The target is the ribosomal processing cysteine protease Prp, from Oscillospiraceae.

Target sequence: MIQCRFLVDSENACCVGIEFSGHAGGEKGTDIVCAAVSSAVYLTANAVTDVLFVKADITAEDGYLRLQIPVADEPKCRPFFRALEVHIQNLREEYPKSINMSNKEV

Starting nanobody, numbered sequentially along the chain: EVQLVESGGGLVQTGDSLRLSCAASGSTFGLFLMAWFRQAPGKQRELVARVLNNGDTKYADFAKVRFTISRDTAKQTVYLQMSSLRPEDTAVYYCAVLTLTTMYWGQGTQVTVSS

Structure prediction before any mutation:
């Protein structure tokens, strides 16, 4: 199961990040879906860091990525987080048993 | 899109109670967070309380004792029970909800507490 989490600052009621975790499991077809989700997540992270020049906290490991931005930078990152949400939602409609989307409070 | 319908505001006396209500409709599947904020004249908008989809609540310090937030998941409705109201609670109260990445705001309901 691929987990795509949007990180929430509840005091400011806004999305301040993303967290991706994918299992290389024995499930049929999960490699392709994991690659598609991972590619979209990295596109979003690169947009935040290398296009918007936001100083984000990033942790990346095999099968895992977490990116968190300062709350002050949320307005300019918001379109990219929204674009990621739309994209992953469309993928989840095709692969509903492979992708989970949720929030995580930080 | 999410639509928010707020109700319950008004003019009350010091010491009175008031219950605010906000119903969310439209694309409400998977609402994570429902919240109340307030903005007094000349002040910044501030969190009053929020409740997560798992029932967890958080309150601003001024609200911890006198206010209670709750949500009805079946109706996608959030409530704010306000007790022992004081003139300093006078503000426009805003309902807010978060779906994954997007925050939606209500239009606000005025609460006025007279001495």
């Amino acid at each position: 199961m691929i987990q795509c989490r949007f990180l929430v600052d509840s005091e400011n009621a806004c999305c301040v990040g993303i967290e991706f975790s994918g299992h290389a499991g024995g499930e049929k077809g999960t490699d392709i879906v994991c690659a598609a989700v991972s590619s979209a997540v990295y596109l979003t992270a690169n947009a935040v860091t290398d296009v918007l020049f936001v100083k984000a906290d990033i942790t990346a490991e095999d099968g895992y990525l977490r990116l968190q931005i300062p709350v002050a930078d949320e307005p300019k990152c918001r379109p990219f987080f929204r674009a990621l949400e739309v994209h992953i939602q469309n993928l989840r409609e095709e692969y509903p048993k492979s992708i989970n989307m949720s929030n995580k409070e930080v | 899109e999410v639509q928010l319908v707020e109700s319950g505001g008004g003019l009350v006396q010091t010491g009175d109670s008031l219950r605010l209500s906000c119903a969310a409709s439209g694309s409400t599947f998977g609402l994570f967070l429902m919240a109340w904020f307030r903005q007094a004249p000349g002040k910044q908008r501030e969190l009053v309380a929020r409740v997560l989809n798992n029932g967890d609540t958080k309150y601003a310090d001024f609200a911890k004792v006198r206010f209670t937030i709750s949500r009805d998941t079946a109706k996608q409705t959030v409530y704010l029970q306000m007790s022992s109201l004081r003139p300093e609670d006078t503000a426009v109260y805003y309902c807010a909800v978060l779906t994954l990445t997007t925050m939606y705001w209500g239009q606000g309901t005025q609460v006025t507490v007279s001495s």

All structures and binding effects here are computed, not measured.

What does L100I do to the interaction with the target? In CDR3, binder L100 rests against target F6, E85, M101 and S102, and its backbone hydrogen-bonds to target N103. Nothing notable: the interaction is predicted to hold. Isoleucine loses target M101 and S102 but keeps the rest, suggesting that those contacts add little. The starting sequence remains the working design.

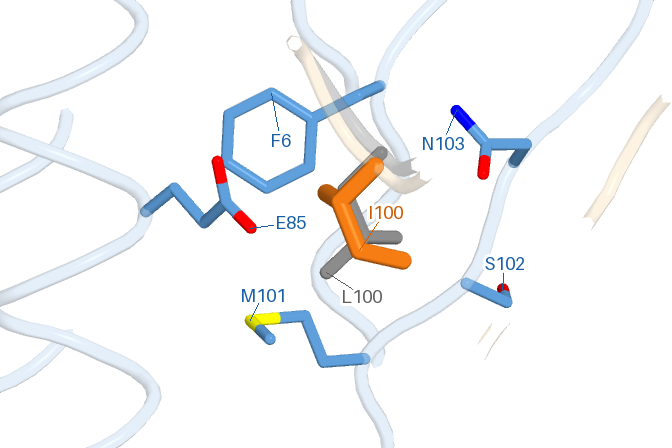
L100I beside target F6, E85 and N103, with the old side chain gray, the new one orange and target residues blue. Dashes in these pictures mark polar contacts in a single prediction; the text follows the consensus of the predictions, so the two can differ.

Would M103W strengthen the predicted grip? Binder M103, in CDR3, touches only target A13. Yes, computed binding strengthens greatly. Tryptophan spreads over target V8, S10, A13 and C14, probably burying a largely nonpolar patch that methionine leaves open. M103W enters the working design.

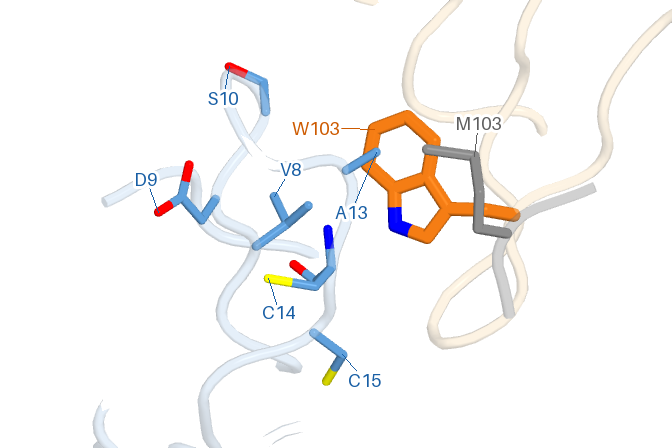
M103W beside target V8, S10, A13 and C14.

Is F29E+G30P+L100Y a stronger or weaker predicted binder than the working design? Binder F29 and G30, in CDR1, have no lasting target contact, while L100 lies against target F6 and its neighbors. It is modelled as stronger. E29 forms a salt bridge with target R92 and a hydrogen bond to Q89. Y100 keeps leucine's contacts and also hydrogen-bonds to target R92, while P30 stays off the target. The new polar links may explain the gain, though no edit is tested alone. All three are carried forward.

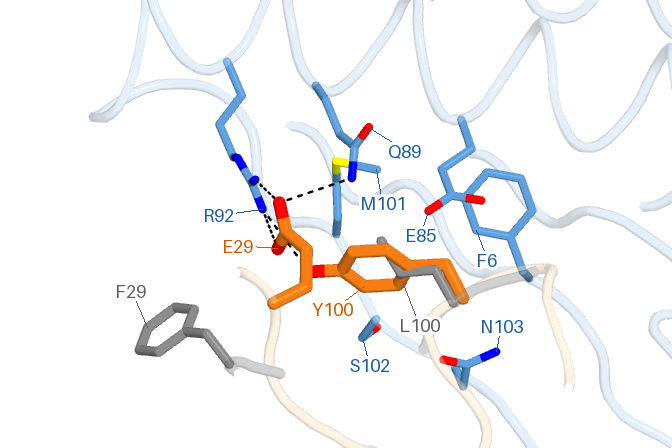
L100Y and F29E with target F6, E85, Q89 and R92.

How does L98V+T101A+W103A affect the interaction? In CDR3, binder L98 touches target V8, and W103 covers the patch around A13. Binder T101 sits among target F6, C15, F81 and E85, hydrogen-bonding to E85 through both side chain and backbone. The predicted interaction tightens. A101 keeps all but the side-chain bond, V98 reaches target V8 and A13, and A103 only grazes A13. Binder F32 gains target K104 and E105, and binder L33 gains S10. Smaller side chains may let the loops settle differently, offsetting the lost tryptophan. All three edits join the working design.

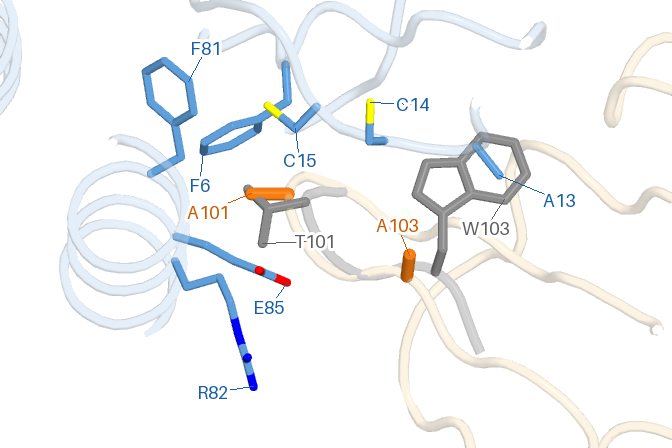
T101A and W103A with target F6, A13, C15, F81 and E85.

Would L33N+R50G+A96I improve the predicted grip? Binder L33 in CDR1 and R50 in CDR2 both lean on target S10, R50 forms a salt bridge with target E105, and A96 in CDR3 grazes A13. No, the computed grip weakens sharply. N33 hardly reaches target S10, G50 loses contact, and I96 adds nothing. Binder framework residue W105 also leaves target A13. Thinner packing around this target loop is a plausible cause, and the edits are dropped.

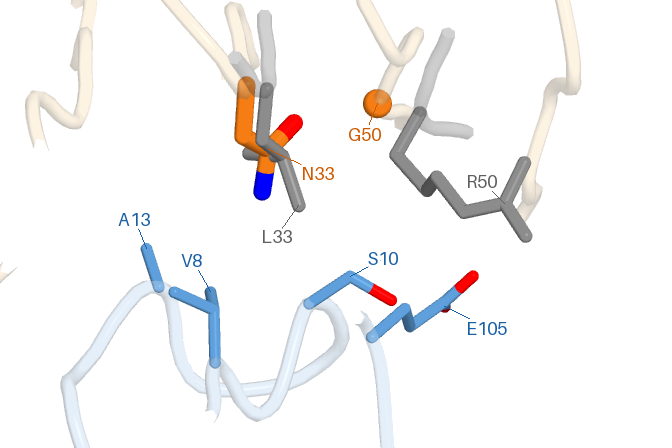
L33N and R50G with target V8, S10, A13 and E105.

Is L33A+R50K+K58R stronger or weaker in the model? Binder L33 and R50 meet target S10, while R50 and K58 in CDR2 form salt bridges with target E105 and E11, respectively. It is a weaker predicted binder, and is set aside. Both salt bridges survive and K50 adds a hydrogen bond to target S10, but A33 loses contact. The missing leucine is the likeliest cause, although it is not isolated.

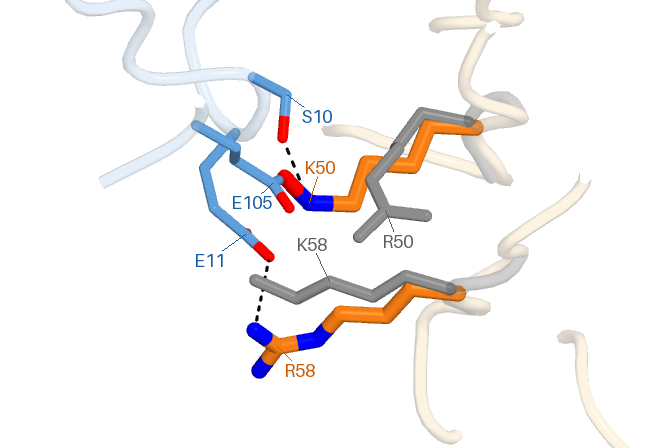
R50K and K58R with target S10, E11 and E105.

What does T99L+Y100G+A101S do to the interaction? Binder T99 skims target E85 and N103, Y100 spans F6 to R92, and A101 nestles by C15 and F81. Predicted binding holds, so the working design stays. L99 remains peripheral, G100 keeps only the backbone bond to target N103, and S101 adds a hydrogen bond to E85. Bonds from binder E29 to target Q89 and binder T102 to target E85 disappear. The tyrosine ring seems dispensable here, unless the other edits compensate.

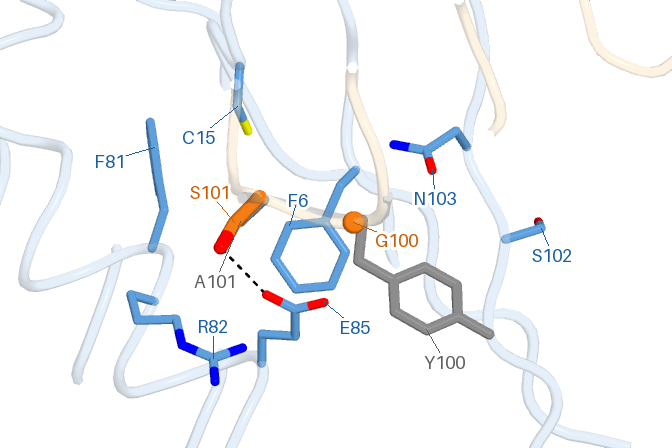
Y100G and A101S with target F6, C15, F81, E85 and N103.

Would F32E+L33Y+Y100S strengthen predicted binding? In CDR1, binder F32 lies across target V8, N103, K104 and E105, and L33 touches S10. Binder Y100 covers target F6 and bonds to R92 and N103. No, the modelled grip is much weaker, and the edits are discarded. E32 retains only target N103, and S100 loses its bonds to R92 and N103. Y33 does extend to target V8 and A13 and bond to the S10 backbone. Since the preceding design tolerates glycine at 100, suspicion falls on replacing the F32 ring with an acid near target E105.

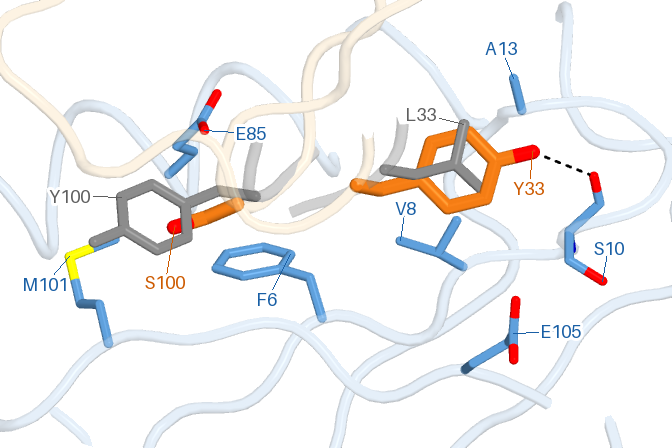
Y100S and L33Y with target F6, V8, S10, A13 and E85.

Which better describes F32I+R50S+Y100H, a stronger or a weaker predicted binder? Binder F32 spans target V8 and the strand from N103 to E105, R50 pairs with E105, and Y100 bonds to R92. It is far weaker by computation, and is not kept. I32 touches only target N103, S50 loses the salt bridge, and H100 keeps tyrosine's packing without reaching R92. Binder K58 switches from target E11 to E105. Being nonpolar may not be enough at position 32, where a flat ring covers more surface.

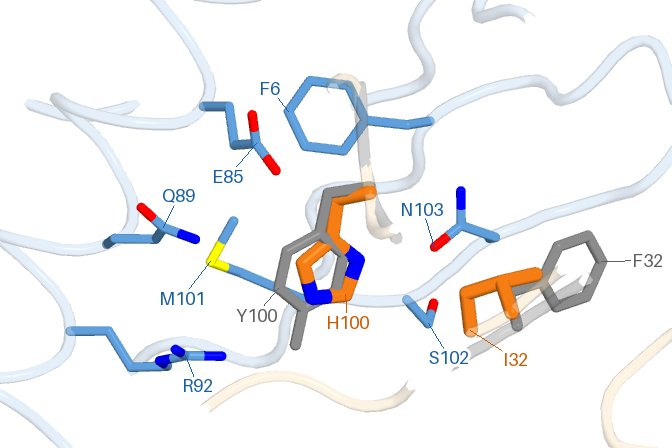
Y100H and F32I with target F6, E85, R92 and N103.

What happens to the interaction with F32Y+L33T+Y100R? Binder F32 covers target V8 and N103 through E105, L33 meets S10, and Y100 hydrogen-bonds to R92. The predicted interaction loosens, leaving the working design unchanged. Y32 preserves most of the ring's contacts and bonds to the target E105 backbone, but T33 only brushes V8 and S10. R100 bonds to target Q89 while placing positive charge near R92. Repulsion and the smaller residue at 33 could both contribute.

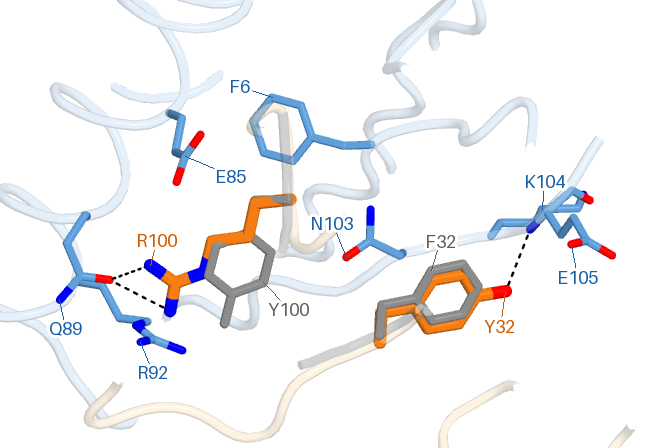
Y100R and F32Y with target F6, Q89, R92, N103 and E105.

Would L33F tighten the predicted grip? Binder L33 contacts only target S10. No, computed binding stays roughly where it was, so leucine remains. Phenylalanine adds target V8 and A13, while binder R50 loses its packing against S10. The position accepts more bulk, but one contact may simply be traded for another.

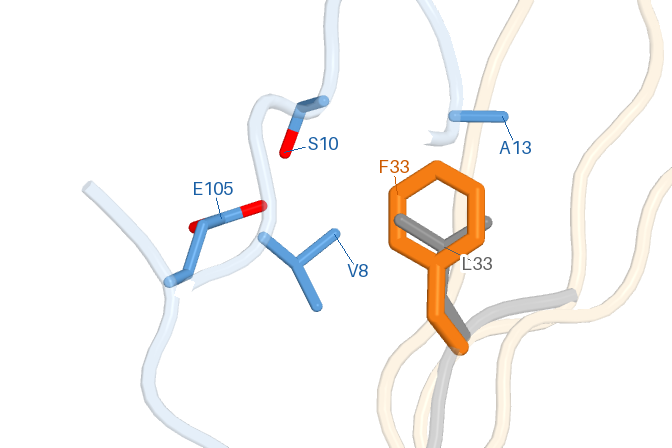
L33F with target V8, S10, A13 and E105.

Does E29K+A96Q+V98W give a stronger or weaker predicted binder? Binder E29 links to target Q89 and R92, A96 skims A13, and V98 fits against V8 and A13. The modelled binder is much weaker, and is passed over. K29 pairs with target E85 instead, and Q96 stays marginal. W98 adds target C14 and C15, but binder F32 loses V8 and framework F37 loses E11 and N12. The bulky tryptophan may displace its neighbors, and the charge reversal may also cost something.

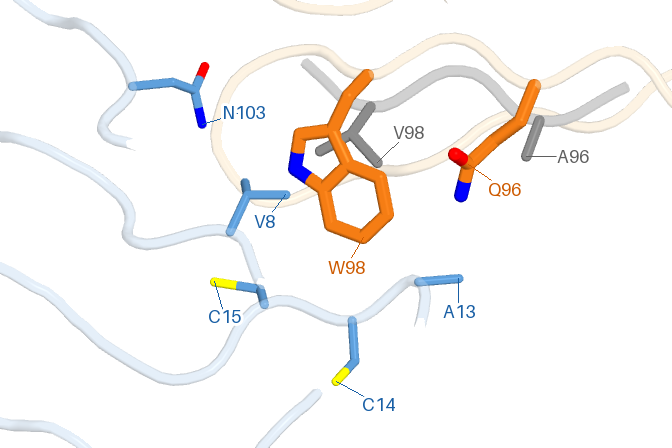
V98W and A96Q with target V8, A13, C14 and C15.

How does E29Q+F32L+V98T change the interaction? Binder E29 pairs with target R92, while F32 and V98 both cover target V8. The computed interaction loosens greatly, and none of the edits is kept. Q29 loses its bonds, L32 touches only target N103, and T98 only A13. Both edited residues have left target V8, so poorer nonpolar packing is a likely explanation.

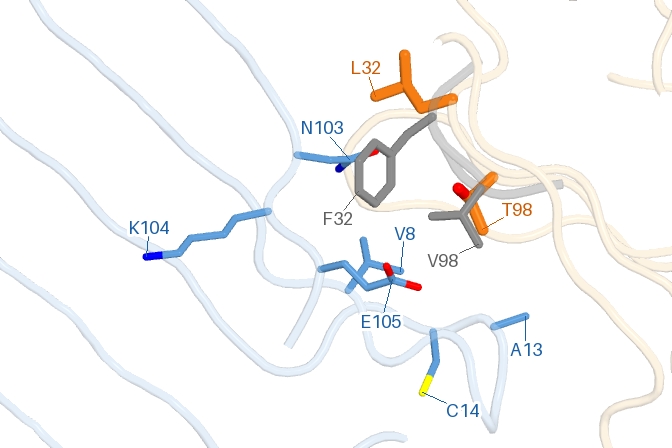
F32L and V98T with target V8, A13, N103 and E105.

Would T99N strengthen the predicted grip? Binder T99 makes only glancing contact with target E85 and N103. No, modelled binding is about the same, and threonine stays. Asparagine is just as peripheral, which probably explains the tolerance despite small contact shifts elsewhere.

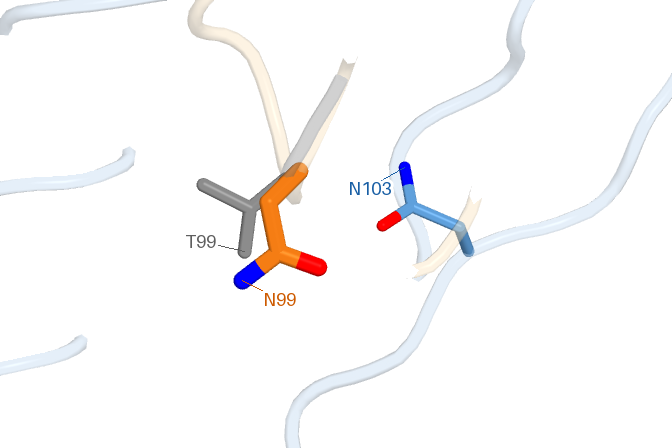
T99N beside target N103.

Is L52Y+K58R+A101R stronger or weaker in the model? In CDR2, binder L52 touches target E105 and K58 pairs with E11, while A101 in CDR3 sits among target F6, C15, F81 and E85. It is predicted to be far weaker, and is not adopted. No reliable bound arrangement emerges, so its contacts are unknown. Arginine may be too large for the recess that holds A101, but the other edits cannot be cleared.

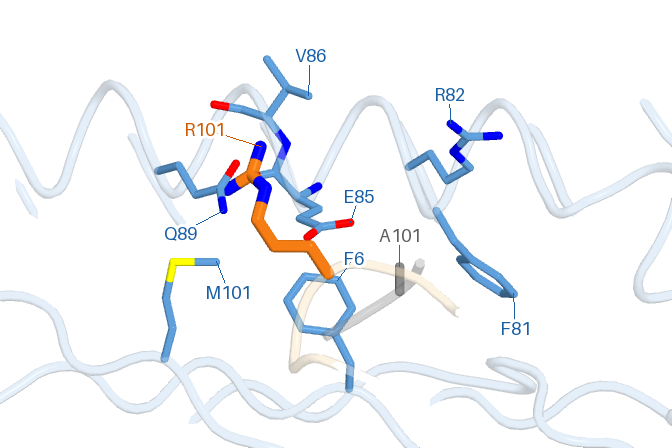
A101R, with the variant laid onto the earlier design's pose, near target F6, F81, R82 and E85.

What does R50S alone do to the interaction? Binder R50 leans on target S10 and forms a salt bridge with E105. Nothing notable happens to predicted binding, and arginine stays. Serine gives up the bridge and scarcely meets target S10, while binder K58 bonds to S10 and binder L33 gains A13. Neighbors appear to compensate, suggesting that the earlier losses involving position 50 owe more to the accompanying edits.

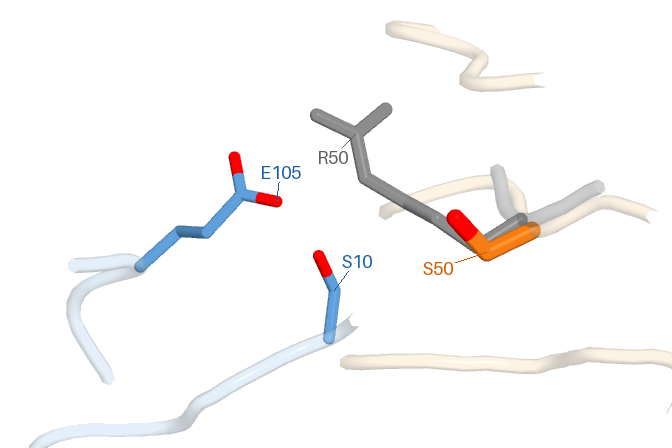
R50S with target S10 and E105.

Would E29Q+T99S+T102H improve the predicted grip? Binder E29 links to target Q89 and R92, T99 skims E85 and N103, and T102 in CDR3 hydrogen-bonds to E85. No, computed binding stays about level, so the working design stands. Q29 hydrogen-bonds to target R92, S99 remains peripheral, and H102 keeps a bond to E85 while resting against it and R82. A negative charge at 29 appears optional in this combination.

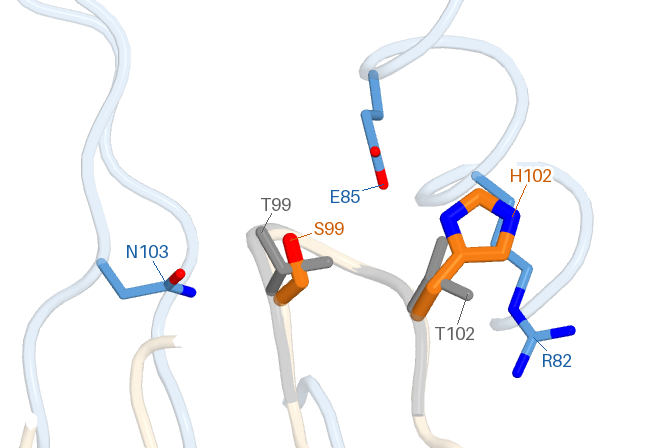
T102H and T99S with target R82, E85 and N103.

Is F32M+V98T+A101S a stronger or weaker predicted binder? Binder F32 and V98 share target V8, and A101 sits by C15 and F81. It is modelled as much weaker, and is not taken forward. M32 retains only target N103 and T98 only A13, while S101 keeps alanine's contacts and adds a bond to E85. Serine at 101 is tolerated in an earlier design, so lost cover over target V8 and the neighboring strand again seems likelier to be responsible.

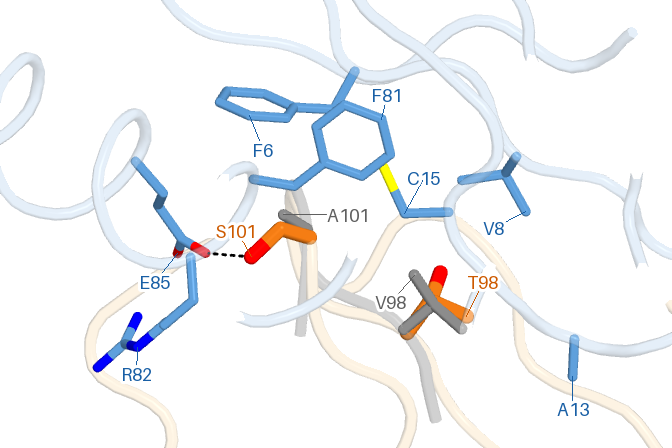
A101S and V98T with target F6, V8, A13, C15 and E85.

The best design overall carries F29E+G30P+L98V+L100Y+T101A+M103A relative to the start. It is predicted to bind far better, with a confidently modelled interface.

Final sequence: EVQLVESGGGLVQTGDSLRLSCAASGSTEPLFLMAWFRQAPGKQRELVARVLNNGDTKYADFAKVRFTISRDTAKQTVYLQMSSLRPEDTAVYYCAVVTYATAYWGQGTQVTVSS

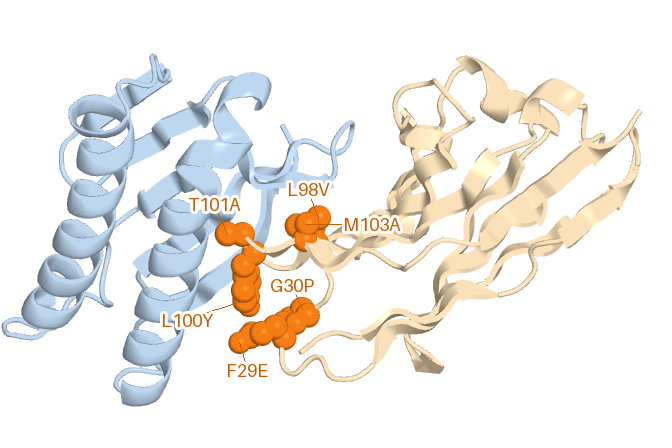
The whole final complex, with the target pale blue, the binder pale orange and side chains that differ from the start as orange spheres.

The predictions favor an aromatic ring at binder position 32, preferably phenylalanine, across target V8 and N103 through E105. Every design replacing F32 fares worse, with tyrosine the least costly, though each also carries other edits. They favor compact, nonpolar valine at binder 98 against target V8 and A13, and leucine or phenylalanine at binder 33 against S10. Binder 101 suits a small residue, alanine or serine, beside target F6, C15 and F81. Tryptophan at binder 103 greatly improves on methionine, but alanine serves alongside V98 and A101.

Around this core, the favored design places binder E29 and Y100 toward target R92, with the Y100 backbone bonded to target N103. Binder side chains at 29, 50, 99, 100 and 102 can each vary in at least one setting without a predicted loss. With the caution due to combined edits, the predictions argue against nonaromatic residues at 32, small ones at 33, threonine or tryptophan at 98, arginine at 101, and positive charge at 29 or 100 near target R92.